# Nanobody mutants against a Caulobacter DUF2147 domain-containing protein

The target is a DUF2147 domain-containing protein from Caulobacter, possibly a single domain of it.

Target sequence: MLRKAAMLTSVLALALTAGVQAPKTHTGVWDNITSIEETGDIVGARVEVFDGPRPYVLARICEGECPPEPLRSPAVIKGDTITFDYRMDSNPPDTLHVVGRFTRKGLVLRTYPDAEEQLLRPAKPDA

Starting nanobody, numbered sequentially along the chain: QVQLVESGGGLVQPGRSLRLSCAASGYTGGLFYAAWYRQAPGKQRELVASISRKGITNYADSVKGRFTISRDNGKNTVYLQMNSLKPEDTAVYYCNVRRGNYWGQGTQVTVSS

Backbone model:
Amino acid sequence: MLRKAAMLTSVLALALTAGVQAPKTHTGVWDNITSIEETGDIVGARVEVFDGPRPYVLARICEGECPPEPLRSPAVIKGDTITFDYRMDSNPPDTLHVVGRFTRKGLVLRTYPDAEEQLLRPAKPDA
Amino acid sequence: QVQLVESGGGLVQPGRSLRLSCAASGYTGGLFYAAWYRQAPGKQRELVASISRKGITNYADSVKGRFTISRDNGKNTVYLQMNSLKPEDTAVYYCNVRRGNYWGQGTQVTVSS
Repeated sequence: MLRKAAMLTSVLALALTAGVQAPKTHTGVWDNITSIEETGDIVGARVEVFDGPRPYVLARICEGECPPEPLRSPAVIKGDTITFDYRMDSNPPDTLHVVGRFTRKGLVLRTYPDAEEQLLRPAKPDA
Repeated sequence: QVQLVESGGGLVQPGRSLRLSCAASGYTGGLFYAAWYRQAPGKQRELVASISRKGITNYADSVKGRFTISRDNGKNTVYLQMNSLKPEDTAVYYCNVRRGNYWGQGTQVTVSS
């Protein structure tokens, strides 16, 4: 009697966790930072997404070199789409409008005004 | 809309110099990452020189010491000074900014005796 109730409770909790838990969250890390063979330029992006009631990202966009620290930006997540602004460390300053789409292959980013699409692969969080 | 116009190419003898210019329009914040690429007939487009938003420059080994990238943010213009030109430098040269998808028509550089 007690073993059946405990097993049913465990199975129900697992089923509820897997089946009726809140919609899929997009918390995770995606990265395609690499160097260009011809010049050694560091390019790509690393985006850590914190999904929740107030979503945000820690993002590092590399154009020749990387910023030393990630930038924290508020994000909007609707379905499989994330949007956030990325303030470039430049003179004069500028802000990229970033649109991301979560896919099975990874996070597909497009940055505006220069809309080059790139695929970021799933990665481990920083230790 | 971002527009890029390359100029300054030509036919020159080996050992001579050319200065390429790339005028950019449609940018309000200036030129951040800017680069020169080249494409020889039958070859893939290759990155030749780049300058980051902080002014860090990088060069392909084949041009290092001979080419110098620079920019003037006040004029929204990127330059490539090409010294000691070799026949292997013959190509159409393109500028590109912020690794965007916009490419001009390029400017032809031909190095021939």

All structures and binding changes described here are computer predictions, and none has been measured in the lab.

## F32N

The first mutant carries F32N in CDR1 of the nanobody, where the phenylalanine rests against target D94. Predicted binding is reduced relative to the starting design, which remains the current lead. The mutant cannot be placed on the target with confidence. A small polar amide probably cannot replace the broad contact surface of the aromatic ring.

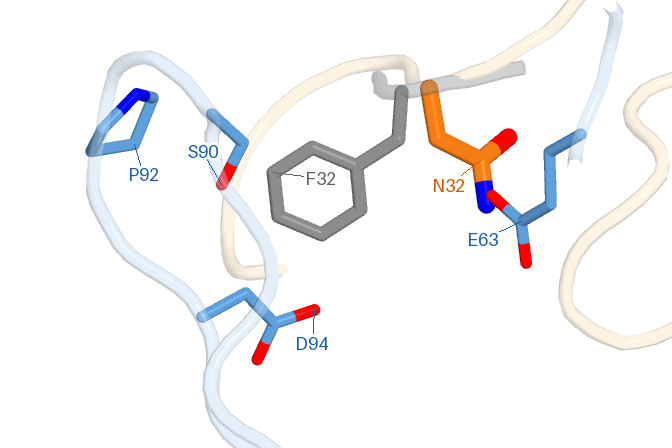
F32N near target E63, S90, P92 and D94, with the old side chain in gray, the new one in orange and target residues in blue. The close-ups each come from a single predicted structure, whose polar contacts are dashed; a bond that most other predictions lack is treated as absent in the text.

## Y27H, S50R and K54Y

In CDR1, Y27 hydrogen-bonds to target D114 and lies against it. In CDR2, S50 hydrogen-bonds to target D41, and K54 forms a salt bridge with target D89. Mutated together to Y27H, S50R and K54Y, they give a design that scores below the current lead and is not kept. No reliable pose emerges. Losing the salt bridge or crowding D41 with a long arginine could be responsible, but the effects cannot be separated.

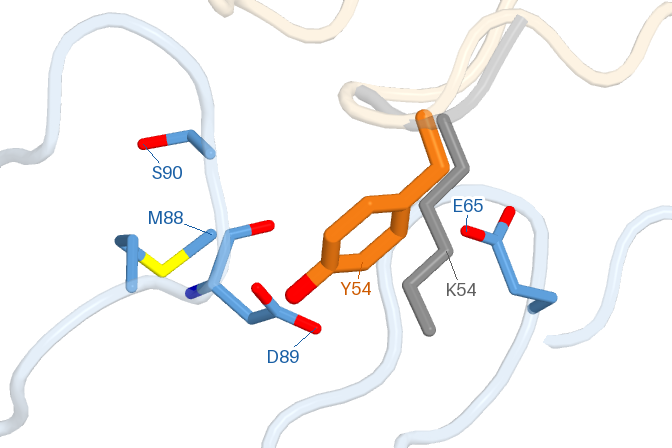
K54Y with target E65, M88, D89 and S90.

## G30R, R53G and I56T

G30R adds a side chain at a CDR1 position with no consistent target contact. In CDR2, R53G removes an arginine that lies against target M88 and S90, and I56T replaces an isoleucine that rests on target E65. Predicted binding is improved, and this mutant becomes the current lead.

R30 hydrogen-bonds to target S90 and the backbone of P92. G53 makes a backbone-to-backbone hydrogen bond with target E63, while T56 only grazes E65. Elsewhere, binder F32 gains contact with target E63 and M88, the backbone of binder T28 bonds to target D114, and framework A60 leaves target E38. The gain may come from a closer fit of both loops, though no single mutation can be credited.

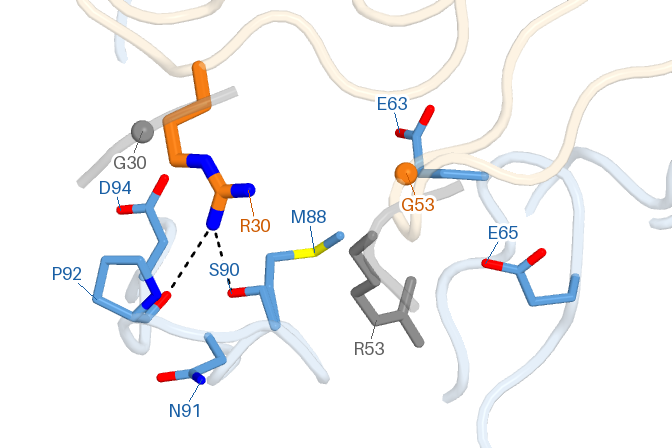
R53G and G30R with target E63, E65, M88, S90, P92 and D94.

## G26Y

G26Y places a large ring in CDR1, where the glycine has only marginal contact with target D114. Predicted affinity falls, and the glycine is retained. The tyrosine finds no lasting partner on the target. The contacts do not explain the drop, although the loop may depend on the flexibility of glycine.

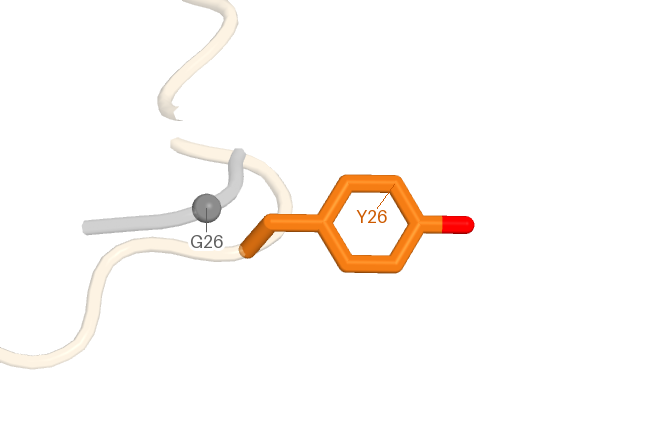
G26Y, with no target residue close enough to be drawn.

## K54N

K54N alters a CDR2 lysine that lies against target E65 and D89, bonds to E65 through its backbone and forms a salt bridge with D89. The mutation is predicted to diminish binding and is dropped. N54 hydrogen-bonds to E65 but has no contact with D89, and the backbone bond from binder T28 to target D114 also disappears. A long, positive side chain likely suits this pair of acids better than a short, neutral one.

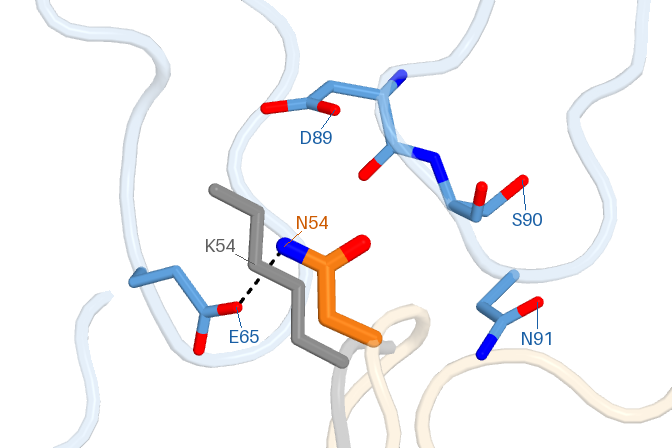
K54N with target E65, D89, S90 and N91.

## R99D

R99D reverses a charge in CDR3. In the current lead, R99 forms a salt bridge with target E63, touches L96 and hydrogen-bonds to T111. The mutant scores below the lead and is set aside.

D99 touches only target V43. Neighboring binder R98 leaves V43 and takes over the bonds to E63 and T111, while binder Y33 loses its backbone bond to target E63. Since the arginine's polar bonds are replaced, the likelier cost is a new negative charge beside an already acidic surface.

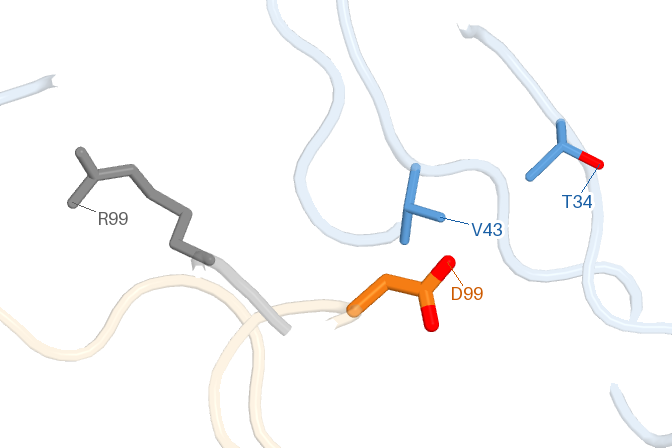
R99D with target T34 and V43.

## F32L, S50E and Y59F

F32L changes the CDR1 ring that now contacts target E63, M88, S90 and D94. In CDR2, S50E replaces the serine bonded to target D41, and Y59F alters a tyrosine that brushes target E38 and T39. Predicted binding is sharply reduced, so the current lead stands. The pose is too uncertain to assign contacts. A glutamate facing D41 should be repelled, and leucine covers less surface than phenylalanine, but neither effect is isolated here.

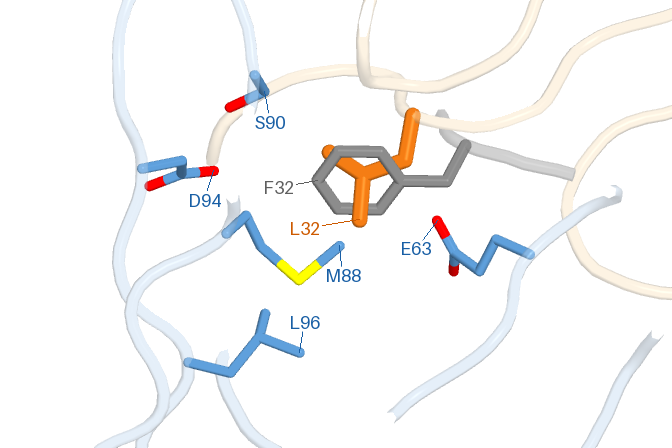
F32L with target E63, M88, S90, D94 and L96.

## Y27W, S52D and Y59I

This mutant combines Y27W, at the CDR1 contact with target D114, with S52D and Y59I in CDR2. S52 sits against target G64 and hydrogen-bonds to E65, whereas Y59 is peripheral, near target E38 and T39. Predicted affinity falls steeply, and none of the mutations is kept. No dependable binding mode is found. One plausible cause is that D52 puts a carboxylate where serine bonded to an acid, though the other mutations may contribute.

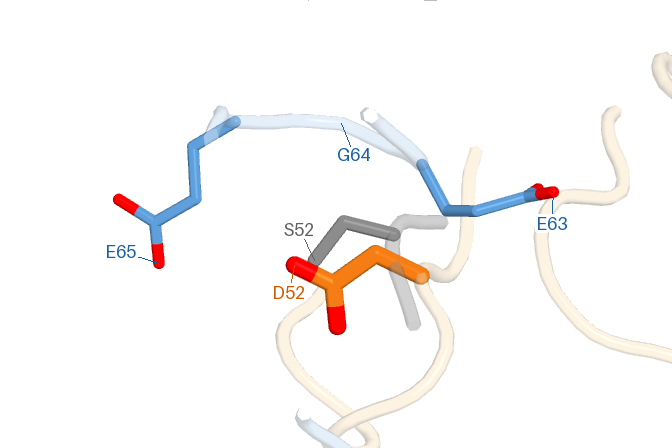
S52D with target E63, G64 and E65.

## S52R

S52R alone introduces a positive charge at the CDR2 serine that contacts target G64 and E65. It is predicted to diminish binding greatly and is not carried forward. The mutant has no well-defined pose. Although arginine complements the nearby acids in charge, the space against G64 is probably too tight for it.

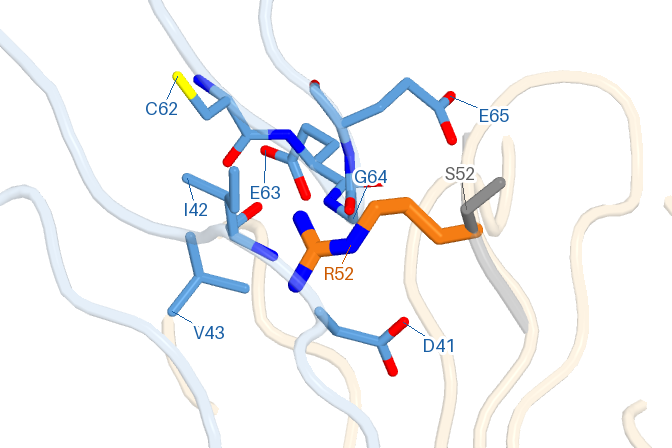
S52R with target D41, V43, E63, G64 and E65.

## N58D

N58D converts an amide to an acid in CDR2, where N58 lies against target T39 and D41 and hydrogen-bonds to D41. The mutant scores far below the current lead, and asparagine stays. Its placement on the target is unresolved. The two side chains are nearly the same size, so the likely cause is chemical: a hydrogen-bond donor gives way to a charge that repels D41.

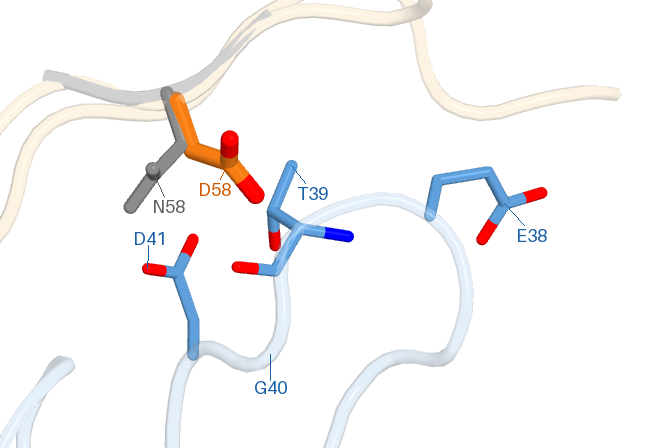
N58D with target E38, T39, G40 and D41.

## Y33K

Y33K replaces a CDR1 tyrosine that spans target I36, D41, V43, E63 and G64. The tyrosine also hydrogen-bonds to D41 and, through its backbone, to E63. Predicted binding is strongly reduced, leaving the lead unchanged. No trustworthy complex is obtained. Lysine could pair with the acids, but it presumably cannot reproduce a flat ring that covers I36 and V43 while presenting a hydroxyl to D41.

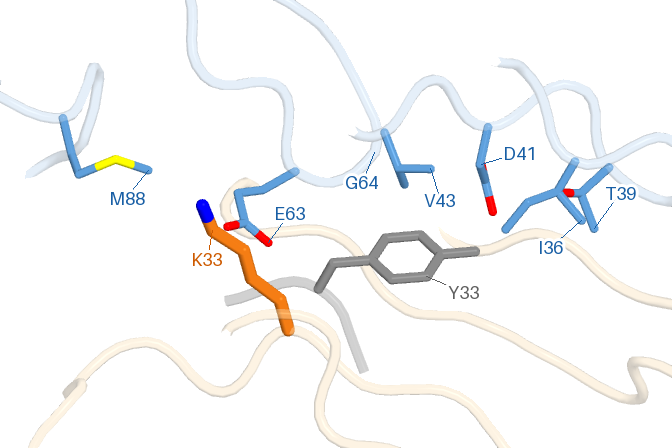
Y33K with target I36, D41, V43, E63 and G64.

## R30S, S52R and K54E

R30S shortens the CDR1 arginine bonded to target S90 and P92. In CDR2, S52R again replaces the serine at target G64 and E65, and K54E reverses the charge paired with target D89. Predicted affinity falls sharply, and the mutant is discarded. Its pose is uncertain. S52R produces a large loss by itself, so the result says little about the other mutations, although E54 would be expected to repel E65 and D89.

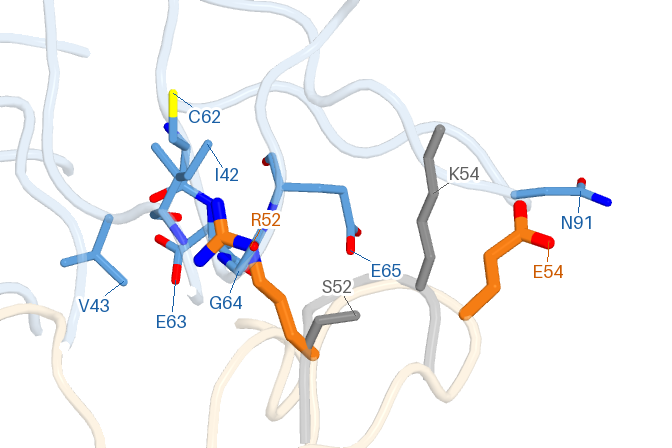
S52R and K54E with target V43, E63, G64, E65 and N91.

## G100Q

G100Q adds a polar side chain in CDR3, where the glycine only skims target D114, A115 and E116. The mutation is predicted to boost binding and is adopted into the current lead.

Q100 lies against target E116 and hydrogen-bonds to it. Binder R30 and R98 gain salt bridges with target D94 and E63, respectively, and binder F32 reaches target L96. Some contacts lapse, including the bonds from binder T28 to target D114 and from binder R99 to target T111. The amide probably helps by engaging an underused acidic loop, and the wider rearrangement may add to the gain.

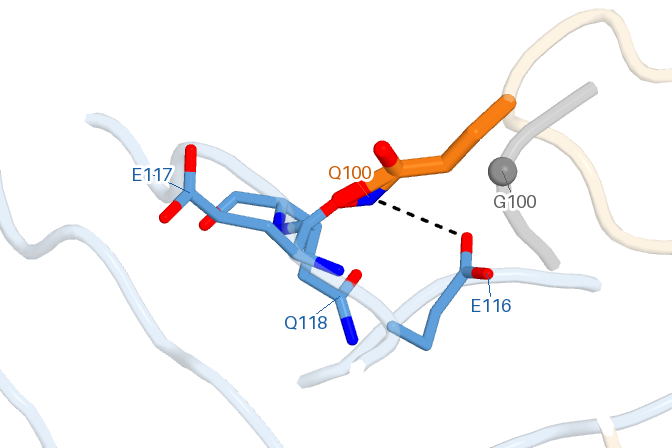
G100Q with target E116, E117 and Q118.

## G53L

G53L puts a branched hydrophobic side chain on the CDR2 glycine whose backbone bonds to the backbones of target E63 and N91. The mutant scores far below the current lead and is not retained.

L53 keeps the E63 bond and contacts target E63, M88 and S90, but the N91 bond is gone and the nanobody shifts. Binder F32 loses target S90 and D94, and binder T56 loses a hydrogen bond to target E65. Leucine appears to fit this largely polar site only at the expense of neighboring contacts.

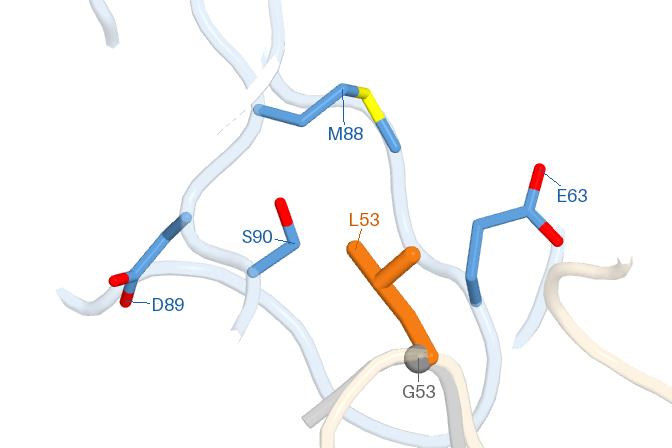
G53L with target E63, M88, D89 and S90.

## Y27N, S52Q and Y102F

Y27N in CDR1 and Y102F in CDR3 change tyrosines that make only slight contact with target D114 and E116, respectively. S52Q lengthens the CDR2 residue that meets target G64 and E65. Predicted binding is greatly reduced, and the lead is kept. The mutant settles into no convincing pose. Glutamine's contribution is not isolated, but the result agrees with the other mutants at position 52 in suggesting little room beyond serine.

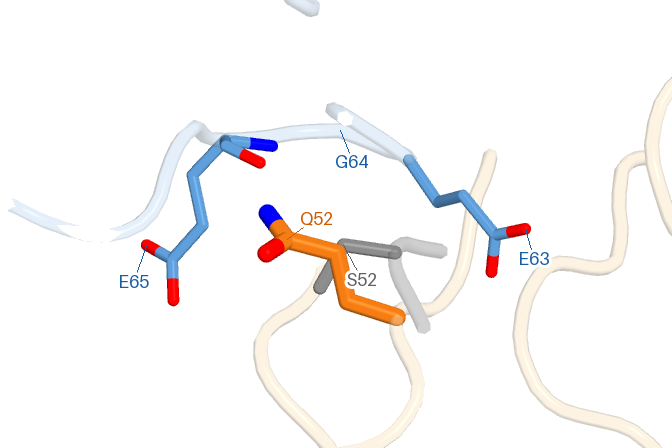
S52Q with target E63, G64 and E65.

## R99H

R99H changes the CDR3 arginine, which in the current lead touches target V43 and hydrogen-bonds to target Q118. Predicted affinity rises, and the mutant becomes the new lead. H99 gives up the Q118 bond and rests against both I36 and V43. A compact, mostly neutral ring likely suits this hydrophobic patch better than arginine or aspartate, particularly with binder R98 already paired to target E63.

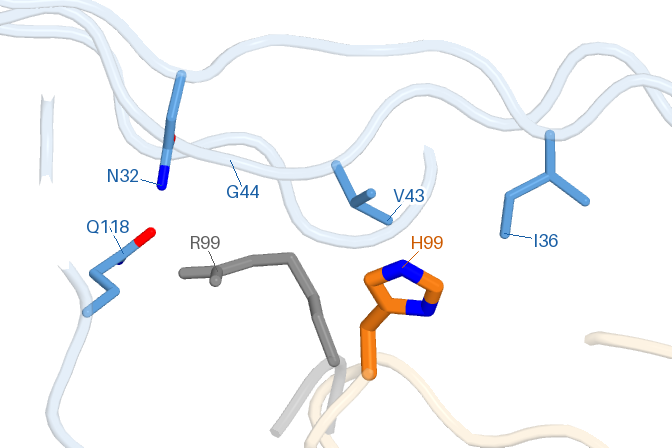
R99H with target N32, I36, V43, G44 and Q118.

## G53Y, T56N and Y102N

In CDR2, G53Y replaces the glycine bonded to the backbones of target E63 and N91, and T56N replaces the threonine bonded to target E65. In CDR3, Y102N removes a ring that now lies against target E116 and hydrogen-bonds to it. Predicted binding is improved, and all three mutations enter the lead.

Y53 keeps the backbone bond to E63, spreads across target E63, E65, M88, D89 and S90, and hydrogen-bonds to D89. N56 preserves the bond to E65, while N102 has little contact with E116. Binder R30 regains its bond to target S90 and binder S52 nestles against E65, but binder F32 and K54 lose close contact with S90 and D89, respectively. Unlike leucine, tyrosine offers a flat ring and a hydroxyl, which may suit this site, although the gain belongs to the combination.

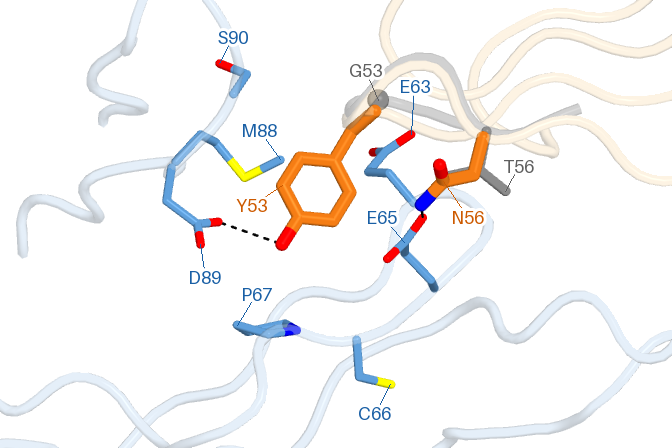
G53Y and T56N with target E63, E65, M88, D89 and S90.

## Final design and target preferences

The best design overall differs from the start by G30R, R53Y, I56N, R99H, G100Q and Y102N. It scores far above the starting nanobody in predicted binding, and its interface is modelled with confidence.

Final sequence: QVQLVESGGGLVQPGRSLRLSCAASGYTGRLFYAAWYRQAPGKQRELVASISYKGNTNYADSVKGRFTISRDNGKNTVYLQMNSLKPEDTAVYYCNVRHQNNWGQGTQVTVSS

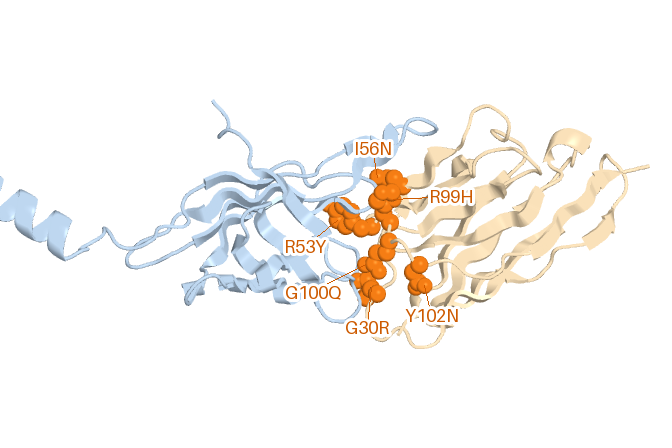
The final complex, with the target in pale blue, the binder in pale orange and side chains that differ from the start as orange spheres.

The predictions favor a binder that meets this acidic surface with hydrogen-bond donors and covers its hydrophobic patches with rings. At the center, target D41 takes hydrogen bonds from binder Y33, S50 and N58, while target G64 and E65 suit a small serine at position 52, supported by N56. Binder Y33 and H99 cover target I36 and V43 alongside framework L47 on I36, and binder F32 covers target M88, D94 and L96. Position 53 accommodates glycine or tyrosine in the combinations tested, both with a backbone bond to target E63.

Positive side chains appear useful where they have room: binder K54 at target D89, R98 at target E63, and R30 beside target S90, P92 and D94. At the edge, binder residues 27 to 29 hold target D114, and a glutamine at position 100 is favored against target E116.

The predictions disfavor acids at binder positions 58 and 99, and probably at 50, 52 and 54. They also argue against bulk at 52, leucine at 53, tyrosine at 26, a short neutral residue at 54, and loss of the rings at 32 and 33. Positive charge is not enough when the shape does not fit, as S52R and Y33K suggest.